The most distinctive residue at this site on the FHA domain-containing protein FhaA, from Planctomycetaceae, is a loop tryptophan beside a strand surface rich in acidic side chains. The binder is a 63-residue minibinder with two helices. All structures and outcomes here are computed, not measured in an assay.

Target: MYKLIVKNGPDEGRQYKLEAGQLYDVGRGSNTTIRVRDSYISRVHARINVEEDEAMIHDWGSSSGLFVNDEQIDEAELKDGDVIRMGNTEITVAC

Starting binder: MSAAERSAEERAVRRALYRELKAMLRAMKRALGDPGEDADYRLNRILADVFRDRLEEWRRRRQ

Predicted starting complex, target first:
Amino acid sequence: MYKLIVKNGPDEGRQYKLEAGQLYDVGRGSNTTIRVRDSYISRVHARINVEEDEAMIHDWGSSSGLFVNDEQIDEAELKDGDVIRMGNTEITVAC
Amino acid sequence: MSAAERSAEERAVRRALYRELKAMLRAMKRALGDPGEDADYRLNRILADVFRDRLEEWRRRRQ
């Protein structure tokens, strides 16, 4: 079971419990599953595919890049304690 | 095939499918330009449905 915790910005303190078998859009767009208010992120910045045995995050055409633990990535498996950064917003992973 | 091997195979298929869909999206945007917010949202929903349908079809064929 995966949880995302927003660590800063207007959404600081928000938490999202990620359900297995679900896809999550992450971006500043009002229609995204996980909306993050940050002017430096794209409308749909990243996607998270969650299954019982793994969660993968993908850069979904971002302008400013997707970072996990300070490394810019195109895709990565999320692990407990990982820090996702999009624009100026940091999100920690708990699982 | 063991349970661990099935799980690893499914993970590989999911990753490959996501890469394929992402590449298709990028090619479409290069050819047609940025679609604007409303169309972008609808396209992403369509791609999510395609991913789910393709993965479910693959799972059925494995039985």
């Amino acid at each position: 079971m995966y949880k995302l915790i927003v660590k800063n910005g207007p959404d600081e303190g928000r938490q999202y419990k990620l359900e297995a078998g679900q896809l999550y859009d992450v971006g500043r767009g009002s229609n995204t599953t996980i909306r993050v208010r940050d002017s430096y992120i794209s409308r749909v910045h990243a996607r998270i595919n969650v299954e019982e045995d793994e969660a993968m995050i993908h850069d979904w055409g971002s302008s400013s890049g997707l970072f996990v633990n300070d490394e810019q990535i195109d895709e990565a498996e999320l692990k407990d304690g990982d820090v996702i950064r999009m624009g100026n917003t940091e999100i920690t992973v708990a699982c | 095939m063991s349970a661990a091997e099935r799980s690893a195979e499914e993970r590989a298929v999911r990753r490959a499918l996501y890469r394929e869909l992402k590449a298709m999206l990028r090619a479409m945007k290069r050819a047609l330009g940025d679609p604007g917010e409303d169309a972008d949202y609808r396209l992403n929903r369509i791609l999510a449905d395609v991913f789910r349908d393709r993965l479910e079809e693959w799972r059925r064929r494995r039985q």

Each variant is compared with its parent, the best design so far.

## Variant 1: Y18M/K29L/Y41Q

Binder Tyr18 packs against target Leu23, Asn49, His58 and Trp60 and hydrogen-bonds to Asn49. Binder Tyr41 touches target Asn31, while Lys29 has no steady partner. Following these mutations, the complex is predicted to be less stable. No reliable pose emerges, so the responsible change is unclear.

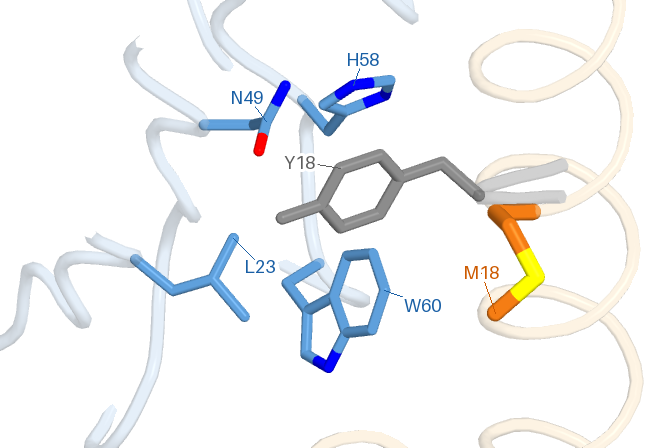
Y18M overlaid on the parent's pose near target Leu23, Asn49, His58 and Trp60, with the old side chain gray, the new orange and the target blue. Here and below, any dashes link polar atoms that lie close in one sampled model; the description keeps to bonds found in a majority of the models.

## Variant 2: R14I/Y41F/L47I

Binder Arg14 rests on target Glu51 and forms salt bridges with Asp53 and Glu54. Binder Tyr41 meets target Asn31, and Leu47 grazes target Arg47. With these mutations, the complex is expected to be less stable. The pose is uncertain, but removing a positive charge from an acidic patch is a plausible cost.

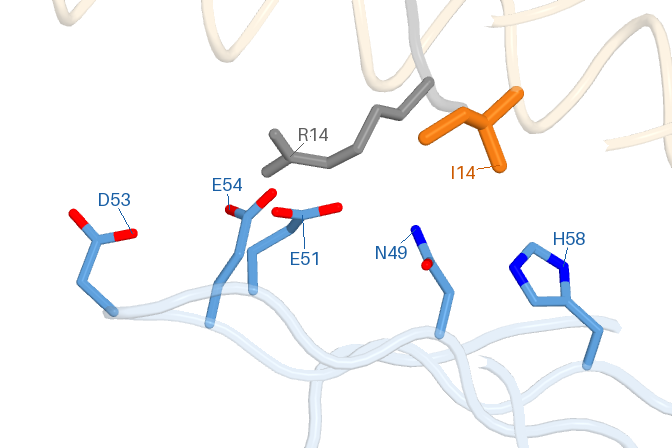
R14I near target Glu51, Asp53 and Glu54.

## Variant 3: R14H/K22R

Alongside the Arg14 change, this replaces binder Lys22, which lies on target Trp60, pairs with Asp74 and hydrogen-bonds to the backbones of Asp59 and Asp74. Relative to the parent, the predicted interaction is weaker, with no dependable pose. Histidine, short and mostly neutral, may be a poor substitute for Arg14.

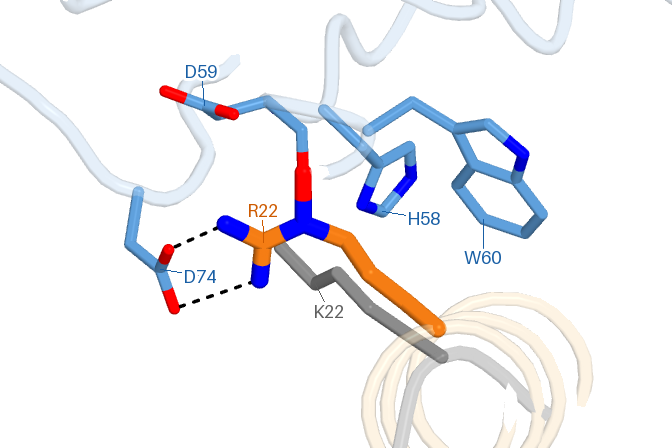
K22R near target Asp59, Trp60 and Asp74.

## Variant 4: K22R/Y41Q/D53E

Binder Lys22 and Tyr41 contact target Trp60 and Asn31 respectively, while the binder's Asp53 has no lasting contact. Following these mutations, the modelled complex is less stable. Its placement is uncertain, and the contacts offer no explanation.

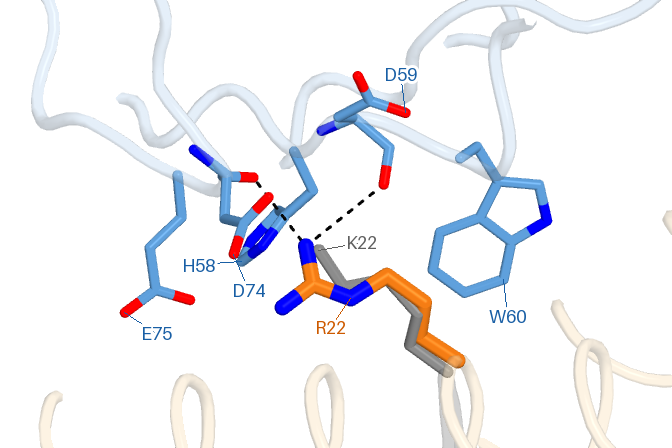
K22R with target His58, Trp60, Asp74 and Glu75.

## Variant 5: K22R/N44D

The Lys22 change now accompanies one at binder Asn44, which hydrogen-bonds to target Trp60 and, through a backbone contact, Arg47. If the binder acquires both, the complex is expected to be less stable. No clear pose results. Aspartate lacks the amide's hydrogen-bond donor and adds charge near an acidic surface, either of which could matter.

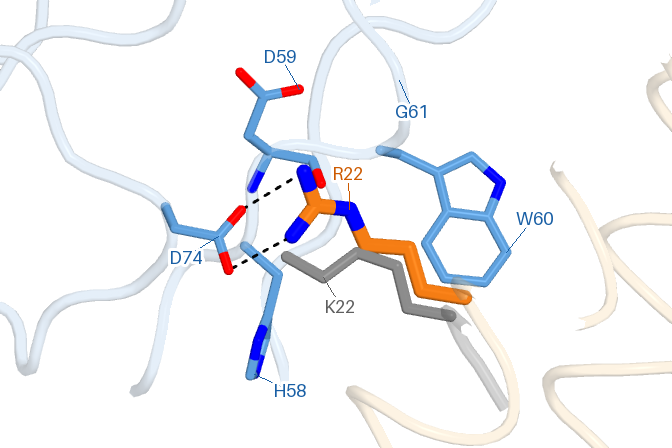
K22R beside target Asp59, Trp60, Gly61 and Asp74.

## Variant 6: R15K/K22R/A48L

Binder Arg15 bridges target Glu54 and Glu77 and packs on Met56. Binder Lys22 pairs with target Asp74, and Ala48 brushes target Leu23 and Arg47. Relative to the parent, the computed interaction is weaker, without a trustworthy pose. Lysine may span the glutamates less well, or leucine may crowd the interface.

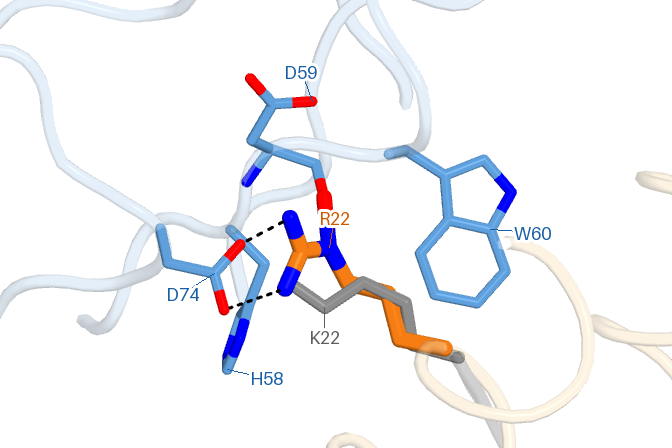
K22R among target His58, Asp59, Trp60 and Asp74.

## Variant 7: L25N/D40E/R45Q

Binder Leu25 lies on target Trp60, Asp40 pairs with target Arg43, and Arg45 has no steady contact. Following these mutations, the complex is predicted to be more stable, and this becomes the parent.

Binder Asn25 still touches the tryptophan, and Gln45 stays free. Glu40 keeps the salt bridge and also reaches target Val44. Its extra methylene may explain the gain, though no variant isolates it.

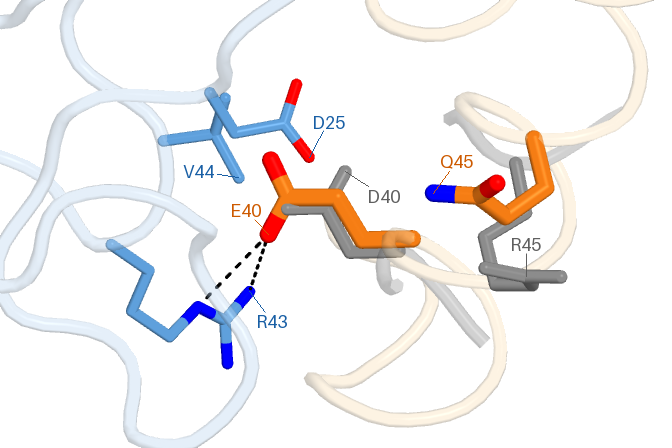
D40E and R45Q with target Asp25, Arg43 and Val44.

## Variant 8: R15S/Y41S

Binder Arg15 engages target Glu54, Met56 and Glu77, while Tyr41 touches target Asn31. With both replaced, the complex is expected to be far less stable. No convincing pose remains, perhaps because serine offers neither the reach nor the charge to hold those partners.

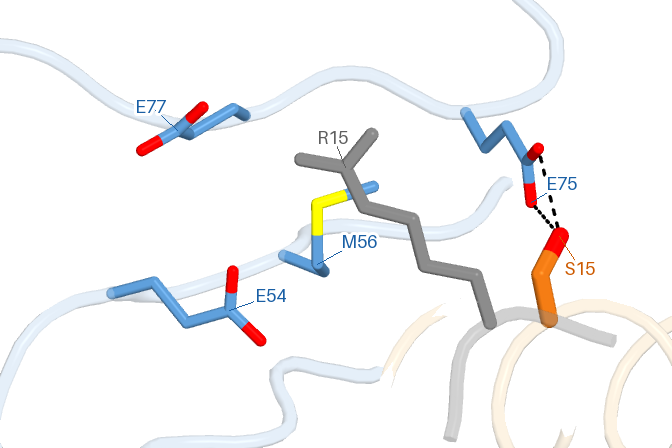
R15S near target Glu54, Met56 and Glu77.

## Variant 9: R14H/E37I

Binder Arg14 pairs with target Asp53 and Glu54. Glu37 hydrogen-bonds to the side chain and backbone of target Ser30 and packs against Arg43. Relative to the parent, the predicted interaction is much weaker. The pose is unresolved, and polar anchors are probably lost on both helices.

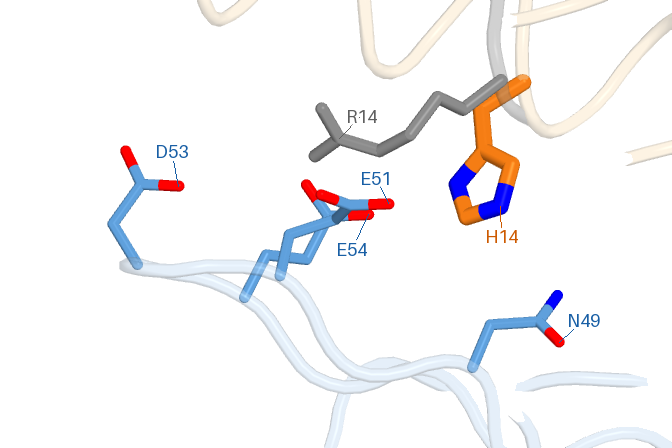
R14H near target Glu51, Asp53 and Glu54.

## Variant 10: R14Y/E40V

Binder Arg14 sits in the acidic patch, while Glu40 contacts target Arg43 and Val44. Following these mutations, the modelled complex is far less stable and has no reliable pose. Neither replacement can form a salt bridge, a likely reason.

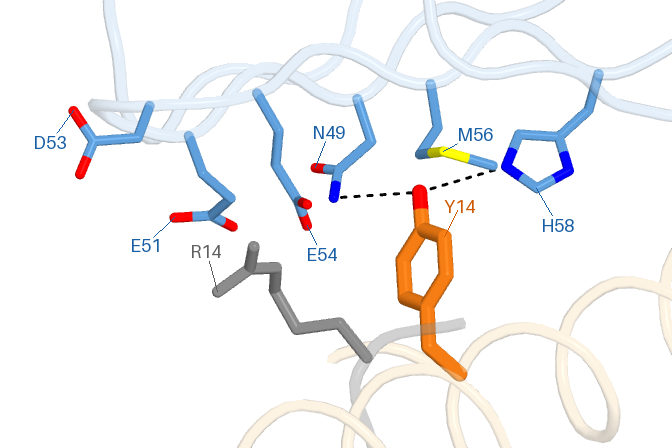
R14Y with target Glu51, Asp53, Glu54 and Met56.

## Variant 11: Y18M/R52F

In this parent, binder Tyr18 packs against target Leu23, His58 and Trp60, and Arg52 has no steady partner. If the binder acquires both mutations, the complex is expected to be far more stable. Both are carried forward.

Met18 keeps those contacts and adds target Asn49, while Phe52 covers target Gly21, Gln22 and Leu23. Elsewhere, binder Ser7 gains a hydrogen bond to target Asp53, and Arg26 loses its salt bridge to target Asp74. New nonpolar packing around Leu23 probably helps. Y18M also appeared in variant 1, so its effect may depend on its company.

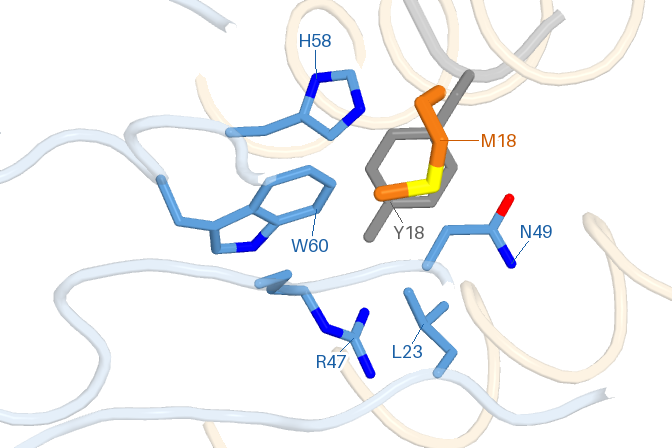
Y18M among target Leu23, Asn49, His58 and Trp60.

## Variant 12: K22N/E40K

Binder Lys22 pairs with target Asp74, and Glu40 with target Arg43. Relative to the parent, the computed interaction is much weaker, with no settled pose. Asparagine gives up a charge pair, and Lys40 would likely repel the arginine.

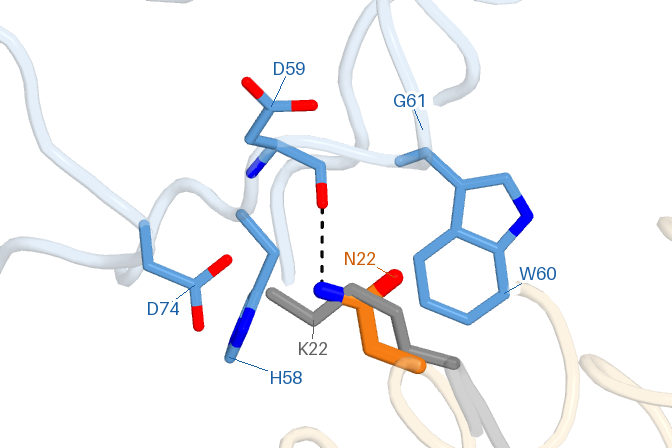
K22N near target Asp59, Trp60 and Asp74.

## Variant 13: K22R/R62N

Binder Lys22 contacts target Asp59, Trp60 and Asp74, while Arg62 has no lasting contact. Following these mutations, the complex is predicted to be more stable, making this the parent.

Arg22 keeps the Asp59 backbone hydrogen bond, Trp60 packing and Asp74 salt bridge, trading the Asp74 backbone bond for packing. Asn62 stays free. The flat guanidinium may suit this spot, but K22R also featured in variants 3 to 6, so the partner mutations or the changed parent probably matter.

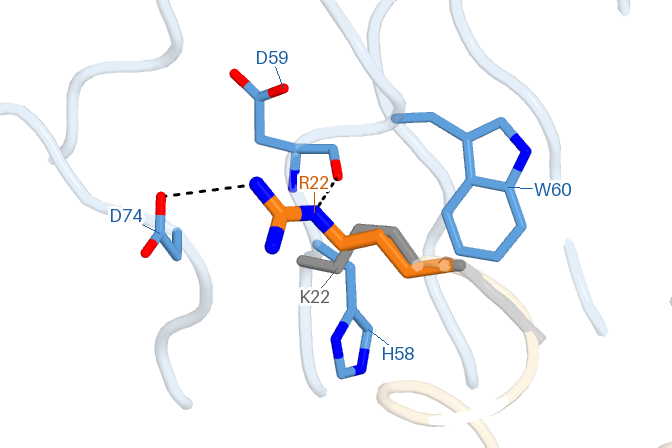
K22R against target Asp59, Trp60 and Asp74.

## Variant 14: R11L/L47F/F52Q

Binder Arg11 pairs with target Asp53 and packs on Glu54. Leu47 grazes target Arg47 and Trp60, and Phe52 covers target Gly21 through Leu23. With these mutations, the complex is expected to be far less stable.

Leu11 touches target Glu51 and Glu54 without a salt bridge, Phe47 meets Trp60, and Gln52 only skims Gly21. Binder Arg14 and Arg15 lose their bridges to target Asp53 and Glu77 respectively, and Asn44 loses its bond to target Arg47. These losses apparently outweigh added packing by binder Phe47, Met18 and Phe51.

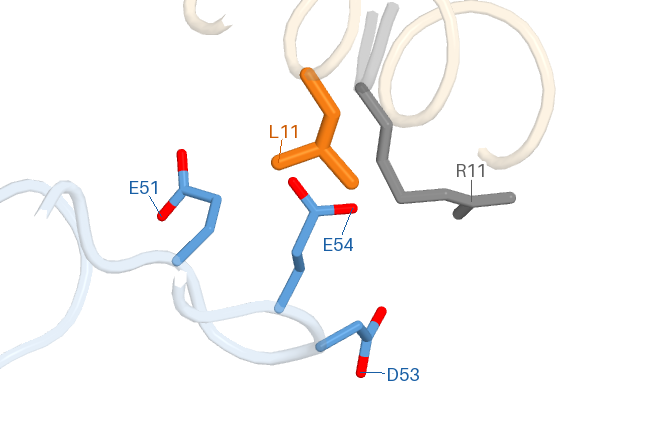
R11L near target Glu51, Asp53 and Glu54.

## Variant 15: R11F/R14E/E37N

Binder Arg11 and Arg14 both pair with target Asp53, while Glu37 contacts target Ser30 and Arg43. Relative to the parent, the predicted interaction is much weaker, and the pose is uncertain. Removing both arginines and placing glutamate among acids probably turns attraction into repulsion.

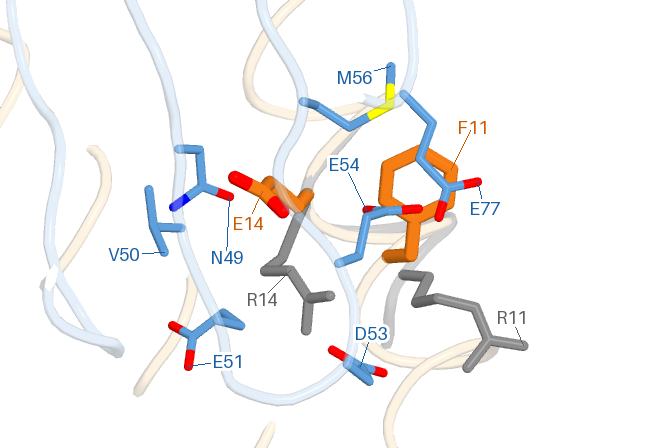
R14E and R11F overlaid on the parent's pose near target Glu51, Asp53 and Glu54.

## Variant 16: A3P/V13F/D38E

Binder Ala3 and Val13 have no steady contacts, and Asp38 only brushes target Asn31. Following these mutations, the modelled complex is about equally stable, so the parent stays. The new residues are similarly peripheral, which likely explains the tie, although binder Glu40 loses its packing on target Arg43.

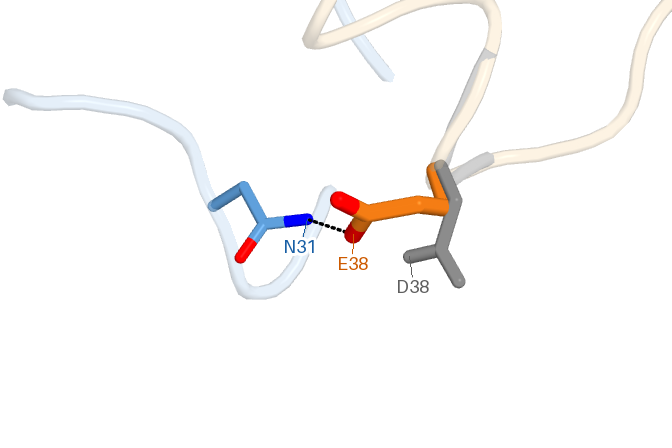
D38E beside target Asn31.

## What the target wants

The best design is variant 13, carrying Y18M/K22R/L25N/D40E/R45Q/R52F/R62N. It has a confidently modelled interface and is predicted to bind far better than the starting design.

Final binder: MSAAERSAEERAVRRALMRELRAMNRAMKRALGDPGEDAEYRLNQILADVFFDRLEEWRRRNQ

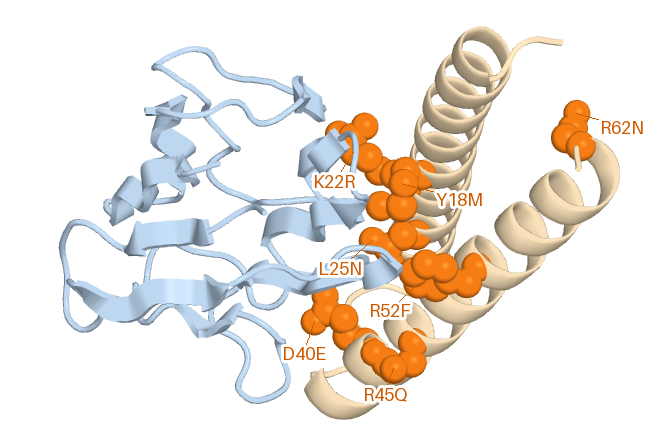
The final complex, with the target pale blue, the binder pale orange and side chains that differ from the start as orange spheres.

The predictions favor arginines at binder positions 11, 14 and 15, facing target Asp53, Glu54 and Glu77. Around target Trp60, they favor Met18 for packing, a long positive side chain at 22 that reaches target Asp74, and a neutral hydrogen-bonding amide at 44. On the second helix, they favor glutamates at 37 and 40 toward target Ser30 and Arg43, and phenylalanine at 52 over target Leu23.

They disfavor neutralizing or reversing those charges, or making position 52 polar again. Every variant that replaces binder Tyr41 also fares worse. Because all mutations came in combinations, these preferences for individual positions remain inferences.